The target is a histidine kinase/HSP90-like ATPase domain-containing protein from Cytophagales.

Target sequence, possibly a single domain: MKISQMLSSDLMFTNINTQPDKHPIFFYKGGINNDVVAKMKNLIDTKLKTTHQIHYKTRSILLELAQNIMSYSVEYNALDGEERVGLLALDETKDTFVFLTGNLINTQNQATLLAHAADINARDQKGLADLKLSLIKDNLMQKTKRAGIGLVQVAILSENGYQLKIKSINAQYAYLTIAVTIFKNS

Starting minibinder: MSDKLMLLAYDAVRMGENNEERKKGAEKKVKSLKKQGYSDKEIKEVIKYHKKLIKYFNDLDKQ

The two are predicted to dock like this:
């Protein structure tokens, strides 16, 4: 069995490129891993015609969103039980680049995530920088890799251009979606 | 001042999966900061933070 024959990353990106009515740079639903993210980064590097600053923001936001799926999705790839599944897409409008992500989460995490998002949304850029620093210091003190820094970084880079929604499915699961807007000439 | 430099250093290494990737991210960040006009003093401080943070993440990998 060959990877290129069953779940080729070239085939998945070809399918994204054959949906011109949505004008996507990529549209991917499946297991999120470093190889998939590297190919998405390459698509950003080769397909976005924009300034260096916007390229940097877009690649940085990609990495934060992908890491969020790889860390929090509770849906696992049937072929690789440790690989987490999510939706990660990047689309282009006349004035913007727009990310869309989606993944399954445990309902018990919903309140914490909504509170974190509300805290982020209440802050200006200086307040977001302060929050990020505080979270980094907490991570170092508690010796953990993460304490929600990714969404703070997305809010900083997008200049508060993100939207987070959670839809309950049942007592155990909810579906998280995140949309992030980057203005092309900001 | 040093808080901003710590943030820059943290971002450069946080996504690395191992020490090699973290060191490469740190080197790339230093080159970028030099192009942006950061002073030699600021770059030296960022490098100091990179070393501390890479050790921190390496210790976490061993848990």
């Amino acid at each position: 069995m060959k990877i290129s024959q069953m779940l080729s990353s070239d085939l998945m990106f070809t399918n994204i490129n054959t949906q011109p009515d949505k004008h996507p740079i990529f549209f991917y639903k499946g297991g999120i891993n470093n190889d998939v993210v590297a190919k998405m980064k390459n698509l950003i590097d080769t397909k976005l015609k924009t300034t260096h600053q916007i390229h940097y923001k877009t690649r940085s936001i990609l990495l934060e969103l992908a890491q969020n799926i790889m860390s929090y999705s509770v849906e696992y790839n049937a072929l690789d039980g440790e690989e987490r599944v999510g939706l990660l897409a990047l689309d282009e409008t006349k004035d913007t680049f727009v990310f869309l992500t989606g993944n399954l989460i445990n309902t018990q995490n919903q309140a914490t995530l909504l509170a974190h998002a509300a805290d982020i949304n209440a802050r200006d850029q200086k307040g977001l920088a302060d929050l990020k620093l505080s979270l980094i210091k907490d991570n170092l003190m508690q010796k953990t890799k993460r304490a929600g820094i990714g969404l703070v970084q997305v809010a900083i880079l997008s200049e508060n251009g993100y939207q987070l929604k959670i839809k309950s499915i049942n007592a155990q699961y909810a579906y998280l979606t995140i949309a992030v807007t980057i203005f092309k000439n900001s | 001042m040093s808080d901003k430099l710590m943030l820059l250093a943290y971002d450069a290494v946080r996504m690395g999966e191992n020490n090699e990737e973290r060191k490469k991210g740190a080197e790339k960040k230093v080159k970028s900061l030099k192009k942006q006009g950061y002073s030699d003093k600021e770059i030296k401080e960022v490098i100091k933070y990179h070393k501390k943070l890479i050790k921190y993440f390496n210790d976490l990998d061993k848990q």

All structures and binding outcomes here are computed predictions, untested by experiment.

## Variant 1

Problem: The starting binder has no reliable pose, so its contacts are unknown. What do Leu7→Trp in helix 1 and Glu17→Asp in the following loop do?

Solution: The variant ranks lower and is dropped. Its placement is also uncertain, so contacts offer no explanation.

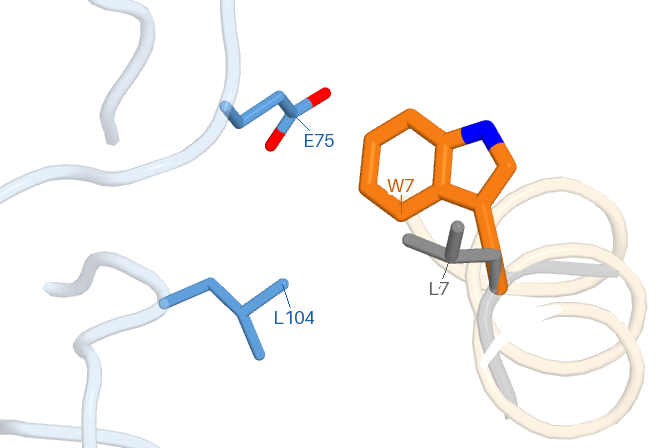
Leu7→Trp with target Glu75 and Leu104, old binder overlaid on the new pose (old side chain gray, new orange, target blue). Only one of the repeated predictions is pictured each time, with dashes for its possible hydrogen bonds; some don't hold up in repeat predictions, and the text doesn't count them.

## Variant 2

Problem: Still without a settled pose, how does the starting binder respond to Met15→Gln in helix 1?

Solution: Predicted affinity is higher, making this the best design so far. Gln15 rests against target Tyr56, hydrogen-bonds to Ser60 and makes a backbone hydrogen bond with Lys41. These directional bonds may help position this binder.

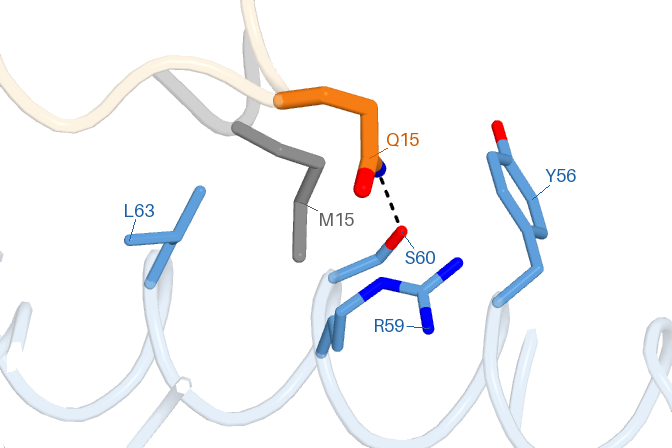
Met15→Gln with target Tyr56, Arg59, Ser60 and Leu63, old binder overlaid on the new pose.

## Variant 3

Problem: Binder Asp3 touches target Leu133 and forms a salt bridge with Lys137, while loop residue Gly16 grazes target Leu63. How do Asp3→Leu and Gly16→Ile fare?

Solution: They are predicted to be strongly deleterious and are discarded. The pose becomes unreliable, perhaps because leucine cannot pair with lysine or because isoleucine restricts the loop.

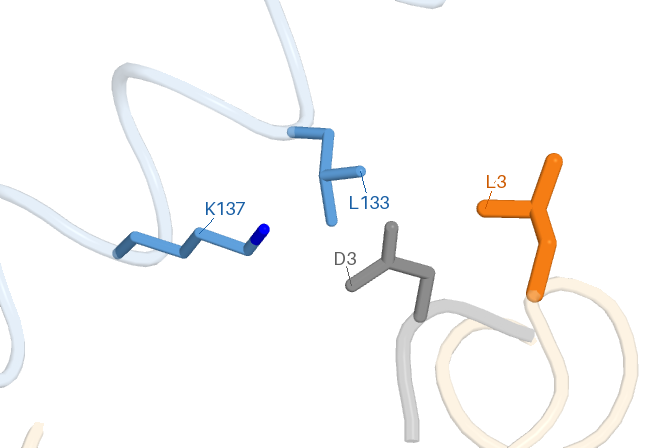
Asp3→Leu with target Leu133 and Lys137, variant overlaid on the earlier pose.

## Variant 4

Problem: Binder Arg14 forms a salt bridge with target Glu64, and the binder's Tyr56, in helix 3, leans on target Asn139. What follows from Arg14→His and Tyr56→Asp?

Solution: Predicted affinity is lower, and neither is kept. No dependable pose remains. Histidine is shorter than arginine and mostly neutral, while aspartate lacks tyrosine's ring; either loss could matter.

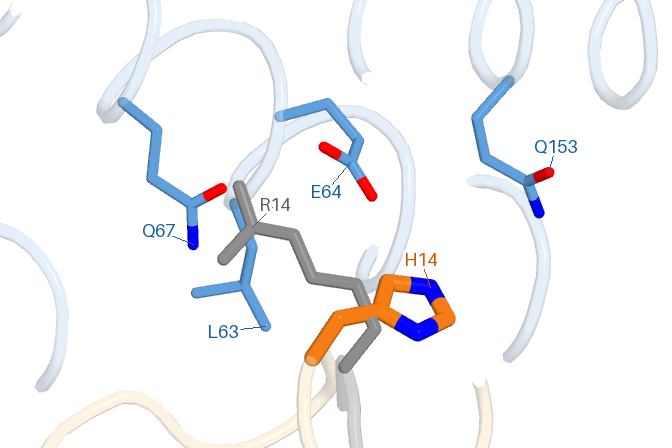
Arg14→His with target Leu63, Glu64, Gln67 and Gln153.

## Variant 5

Problem: Binder Glu17 touches target Ala38 and pairs with Lys41. What does Glu17→Arg do?

Solution: It is predicted to diminish binding and is set aside. The pose is uncertain, plausibly because reversing the charge turns attraction to Lys41 into repulsion.

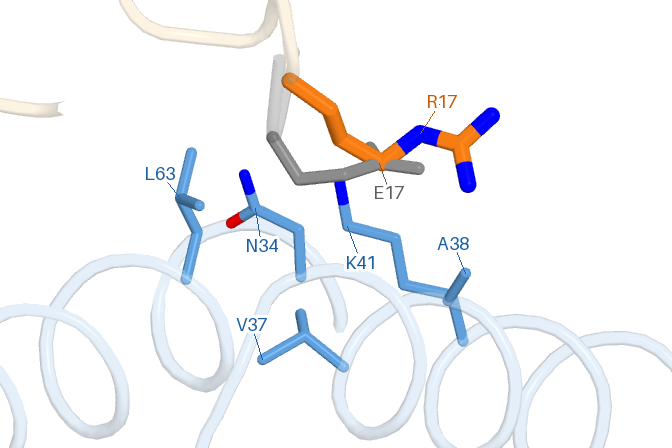
Glu17→Arg with target Asn34, Val37, Ala38, Lys41 and Leu63.

## Variant 6

Problem: Binder Glu17 still pairs with target Lys41, and Lys52 in helix 3 just brushes target Leu140. What about Glu17→Met with Lys52→Met?

Solution: The pair is predicted to be beneficial, and both carry forward. Met17 settles against target Val37, Ala38 and Leu63, and Met52 against Leu140. Added nonpolar contact probably outweighs the loss of Glu17's salt bridge and Gln15's backbone bond to Lys41, though neither replacement is tested alone.

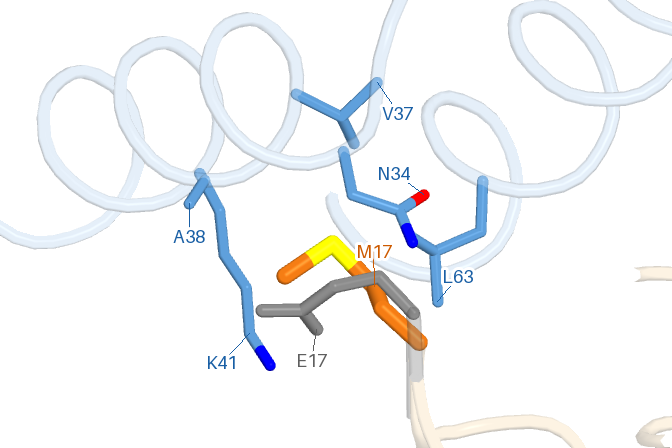
Glu17→Met with target Val37, Ala38, Lys41 and Leu63.

## Variant 7

Problem: Binder Asp3 contacts target Leu133 and Lys137, and binder Leu53 lies against target Leu140. How do Asp3→Glu and Leu53→Met compare?

Solution: They are predicted to be about neutral, so the best design so far stands. Glu3 keeps the salt bridge and Met53 still meets Leu140, suggesting that similar chemistry serves at both positions.

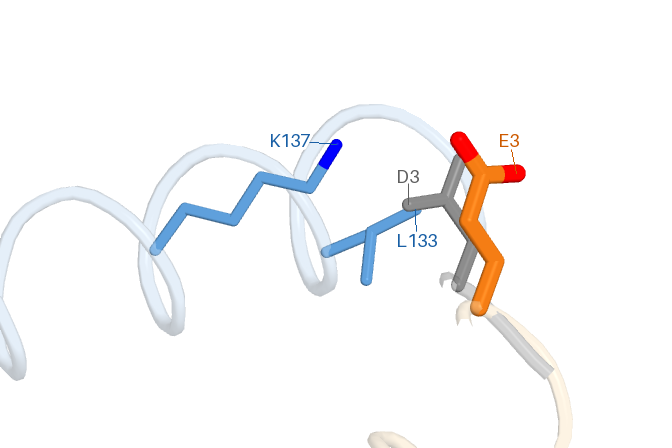
Asp3→Glu with target Leu133 and Lys137.

## Variant 8

Problem: Neither binder Glu27 in helix 2 nor Tyr49 in helix 3 touches the target consistently. What comes of Glu27→Ala and Tyr49→Phe?

Solution: This variant ranks higher, and both replacements stay. Phe49 now reaches target Leu140, while Ala27 makes no lasting contact. A ring without its hydroxyl may suit leucine better, although an indirect contribution from Ala27 remains possible.

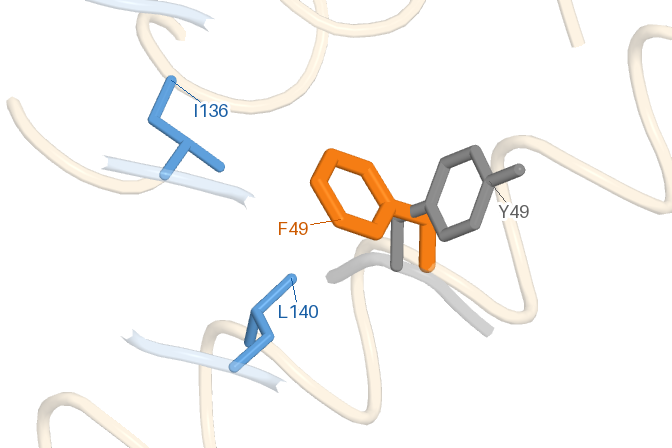
Tyr49→Phe with target Ile136 and Leu140.

## Variant 9

Problem: Binder Met17 lies against target Asn34, Val37 and Ala38, and binder Tyr56 against target Asn139 and Arg146. What is the effect of Met17→Ile and Tyr56→Glu?

Solution: Predicted affinity is lower, and the variant is dropped. Ile17 trades Ala38 for Leu63, while Glu56 has no stable target contact. Losing the ring's packing is a plausible cost, but isoleucine's branching could also contribute.

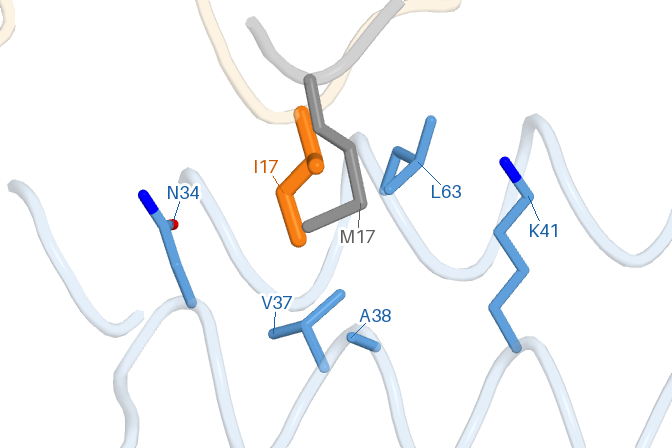
Met17→Ile with target Asn34, Val37, Ala38 and Leu63.

## Variant 10

Problem: Binder Gln15 touches target Tyr56 and hydrogen-bonds to Ser60, while binder Met17 covers target Asn34, Val37 and Ala38. How do Gln15→Met and Met17→Glu fare?

Solution: Together they rank lower and are not kept. Met15 shifts to target Leu63 and Gln67, and Glu17 hydrogen-bonds to Asn34. That bond may be poor compensation for the lost nonpolar packing.

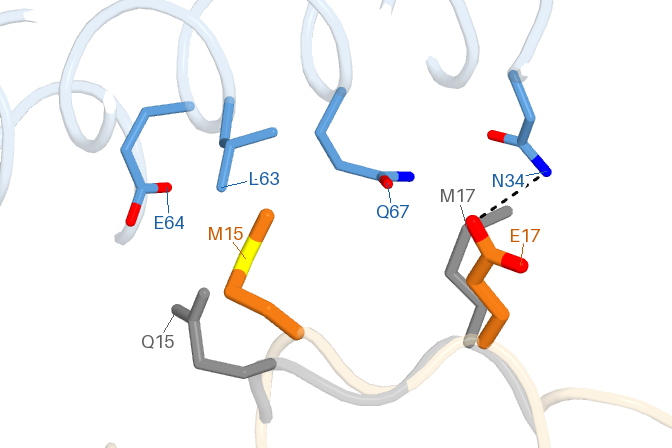
Gln15→Met and Met17→Glu with target Asn34, Leu63, Glu64 and Gln67, old binder overlaid on the new pose.

## Variant 11

Problem: Binder Leu7 sits against target Lys132 and Leu133, and binder Phe49 against target Leu140. What do Leu7→Tyr and Phe49→Pro do?

Solution: Predicted affinity is far lower, and both are rejected. The binder has no reliable placement. Proline may disrupt helix 3, and tyrosine may be too bulky for position 7.

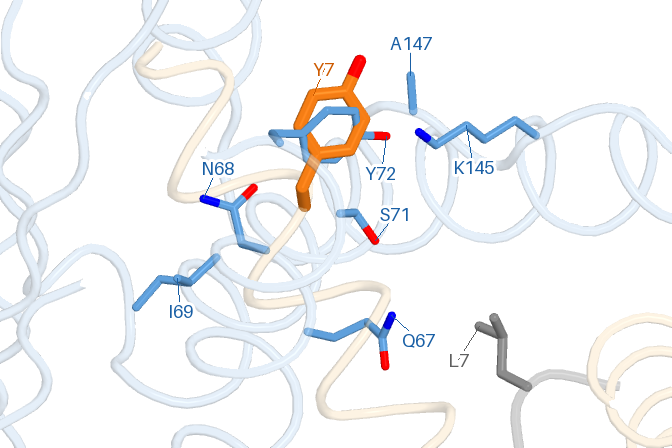
Leu7→Tyr with target Gln67, Asn68, Tyr72 and Lys145, variant overlaid on the earlier pose.

## Variant 12

Problem: Binder Met17 contacts target Asn34, Val37 and Ala38. What happens with Met17→Arg alone?

Solution: It is predicted to diminish binding sharply, so Met17 stays. Arg17 sits near the like-charged target Lys41, and binder Tyr10, Arg14 and Gln15 lose contact with target Lys132, Leu63 and Tyr56, respectively. Repulsion at the loop seems to unsettle helix 1 too.

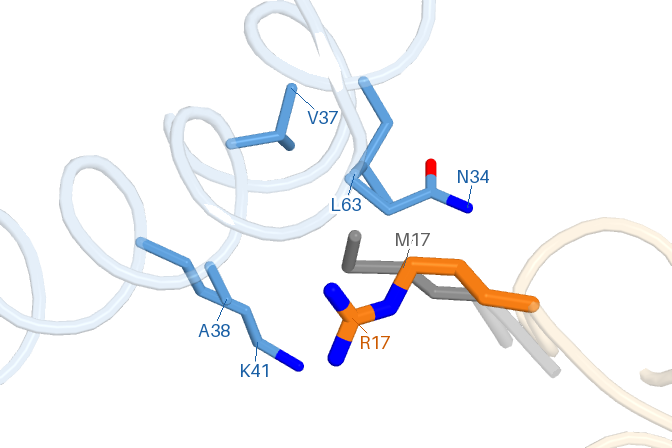
Met17→Arg with target Asn34, Val37, Ala38 and Lys41.

## Variant 13

Problem: Binder Met6 touches target Leu133 and Lys137, and binder Gln15 meets target Tyr56 and hydrogen-bonds to Ser60. What results from Met6→Gln and Gln15→Met?

Solution: They are predicted to boost binding, giving a new best design so far. Gln6 retains Leu133, and Met15 spreads across target Tyr56, Arg59 and Ser60. Binder Leu7 gains target Ala129, although binder Asp3 approaches the like-charged target Asp130. With Met17 present, broader packing may make up for the Ser60 bond, but Gln6 could also explain the gain.

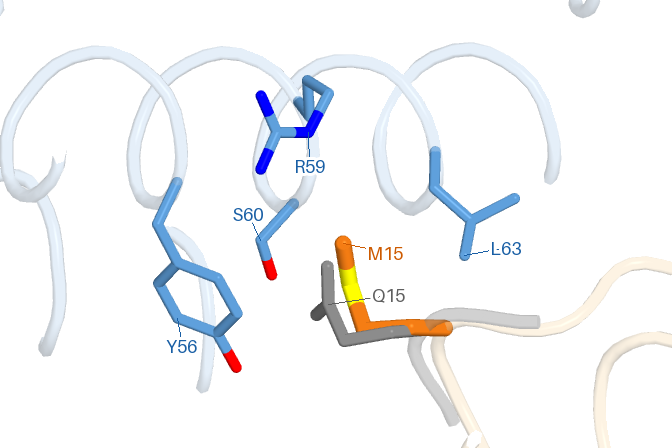
Gln15→Met with target Tyr56, Arg59, Ser60 and Leu63.

## Variant 14

Problem: Binder Leu7 nestles against target Ala129, Lys132 and Leu133, and binder Asp11 forms a salt bridge with that lysine. How do Leu7→Arg and Asp11→Met fare?

Solution: The variant ranks far lower and is discarded. Its pose is unreliable, possibly because target Lys132 gains a positive neighbor while losing its negative partner.

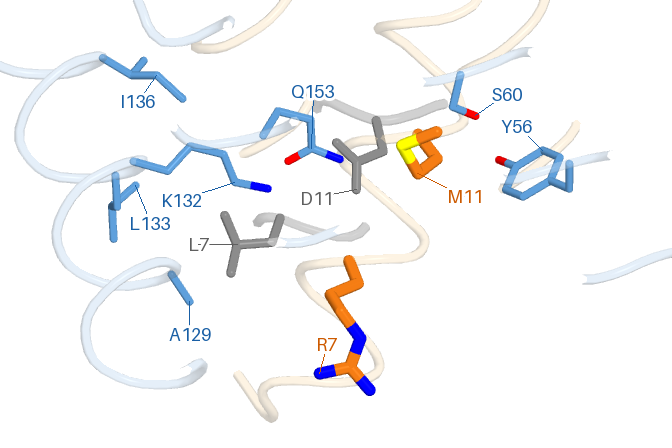
Leu7→Arg and Asp11→Met with target Ala129, Lys132, Leu133 and Ile136.

## Variant 15

Problem: Binder Tyr10 lies against target Lys132, Ile136 and Ile149, while binder Arg14 touches target Leu63 and pairs with Glu64. What do Tyr10→Arg and Arg14→Lys bring?

Solution: They are predicted to be severely deleterious, and neither is kept. No trustworthy pose emerges. Arg10 would put charge against isoleucines and a lysine, and Lys14, though positive, may not reproduce arginine's reach.

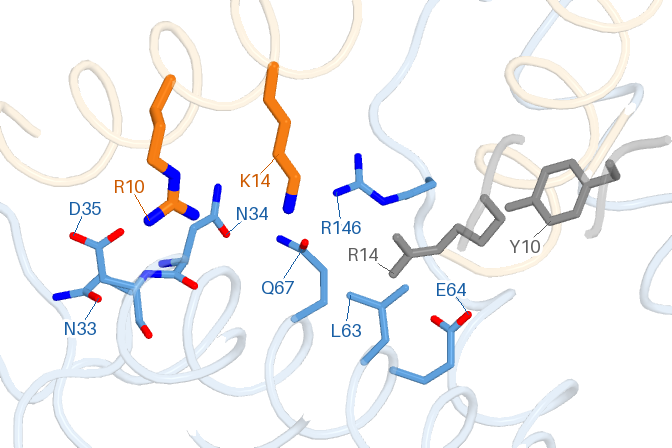
Tyr10→Arg and Arg14→Lys with target Asn34, Leu63, Glu64 and Gln67, variant overlaid on the earlier pose.

## Variant 16

Problem: Binder Gln6 touches target Leu133, and binder Asp11 pairs with target Lys132. What follows from Gln6→Ile and Asp11→Gln?

Solution: Predicted affinity is much lower, and both are dropped. Ile6 keeps Leu133, but Gln11 only hydrogen-bonds to Lys132. Binder Leu7 and Tyr56 lose target Ala129 and Asn139, respectively, although binder Asp3 regains its salt bridge to target Lys137. Losing the charge at position 11 is a likely cause, though Ile6 may contribute.

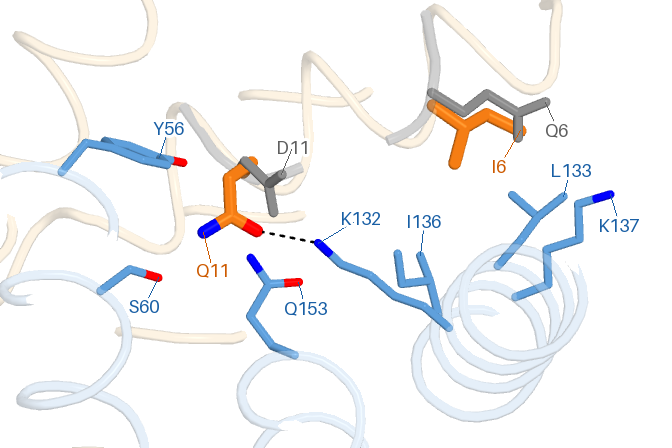
Gln6→Ile and Asp11→Gln with target Lys132, Leu133, Ile136 and Lys137.

## What the predictions favor

Variant 13 is the best overall, ranking far higher than the start, with a confidently modelled interface. It carries Met6→Gln, Glu17→Met, Glu27→Ala, Tyr49→Phe and Lys52→Met, with position 15 back at methionine.

Final sequence: MSDKLQLLAYDAVRMGMNNEERKKGAAKKVKSLKKQGYSDKEIKEVIKFHKMLIKYFNDLDKQ

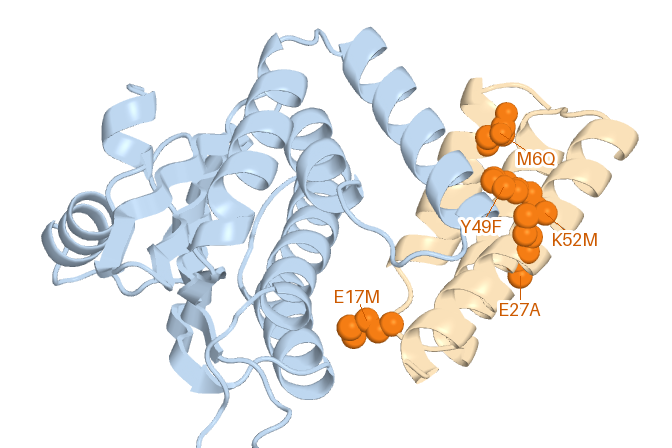
The final complex, target pale blue and binder pale orange, with side chains that differ from the start as orange spheres.

Along binder helix 1, the predictions favor Leu7 against target Ala129, Lys132 and Leu133, and aromatic Tyr10 against target Ile136 and Ile149. They also favor complementary charges: binder Asp11 for target Lys132 and binder Arg14 for target Glu64. Position 3 appears to accept either acid, and Gln6 serves beside target Leu133. Position 15 can use glutamine or methionine against target Tyr56 and Ser60, depending on the surrounding sequence.

At loop position 17, they favor flexible, uncharged methionine against target Val37 and Lys41. From helix 3, they favor nonpolar Phe49 and Leu53 around target Leu140, with binder Tyr56 covering target Asn139 and Leu140; binder Leu60 also meets target Lys145.

The clearest thing to avoid is arginine at position 17, beside target Lys41. Paired replacements also suggest avoiding neutral residues at 11, arginine at 7 or 10, large rings at 7, shorter substitutes for Arg14, acids at binder position 56 and proline within helix 3.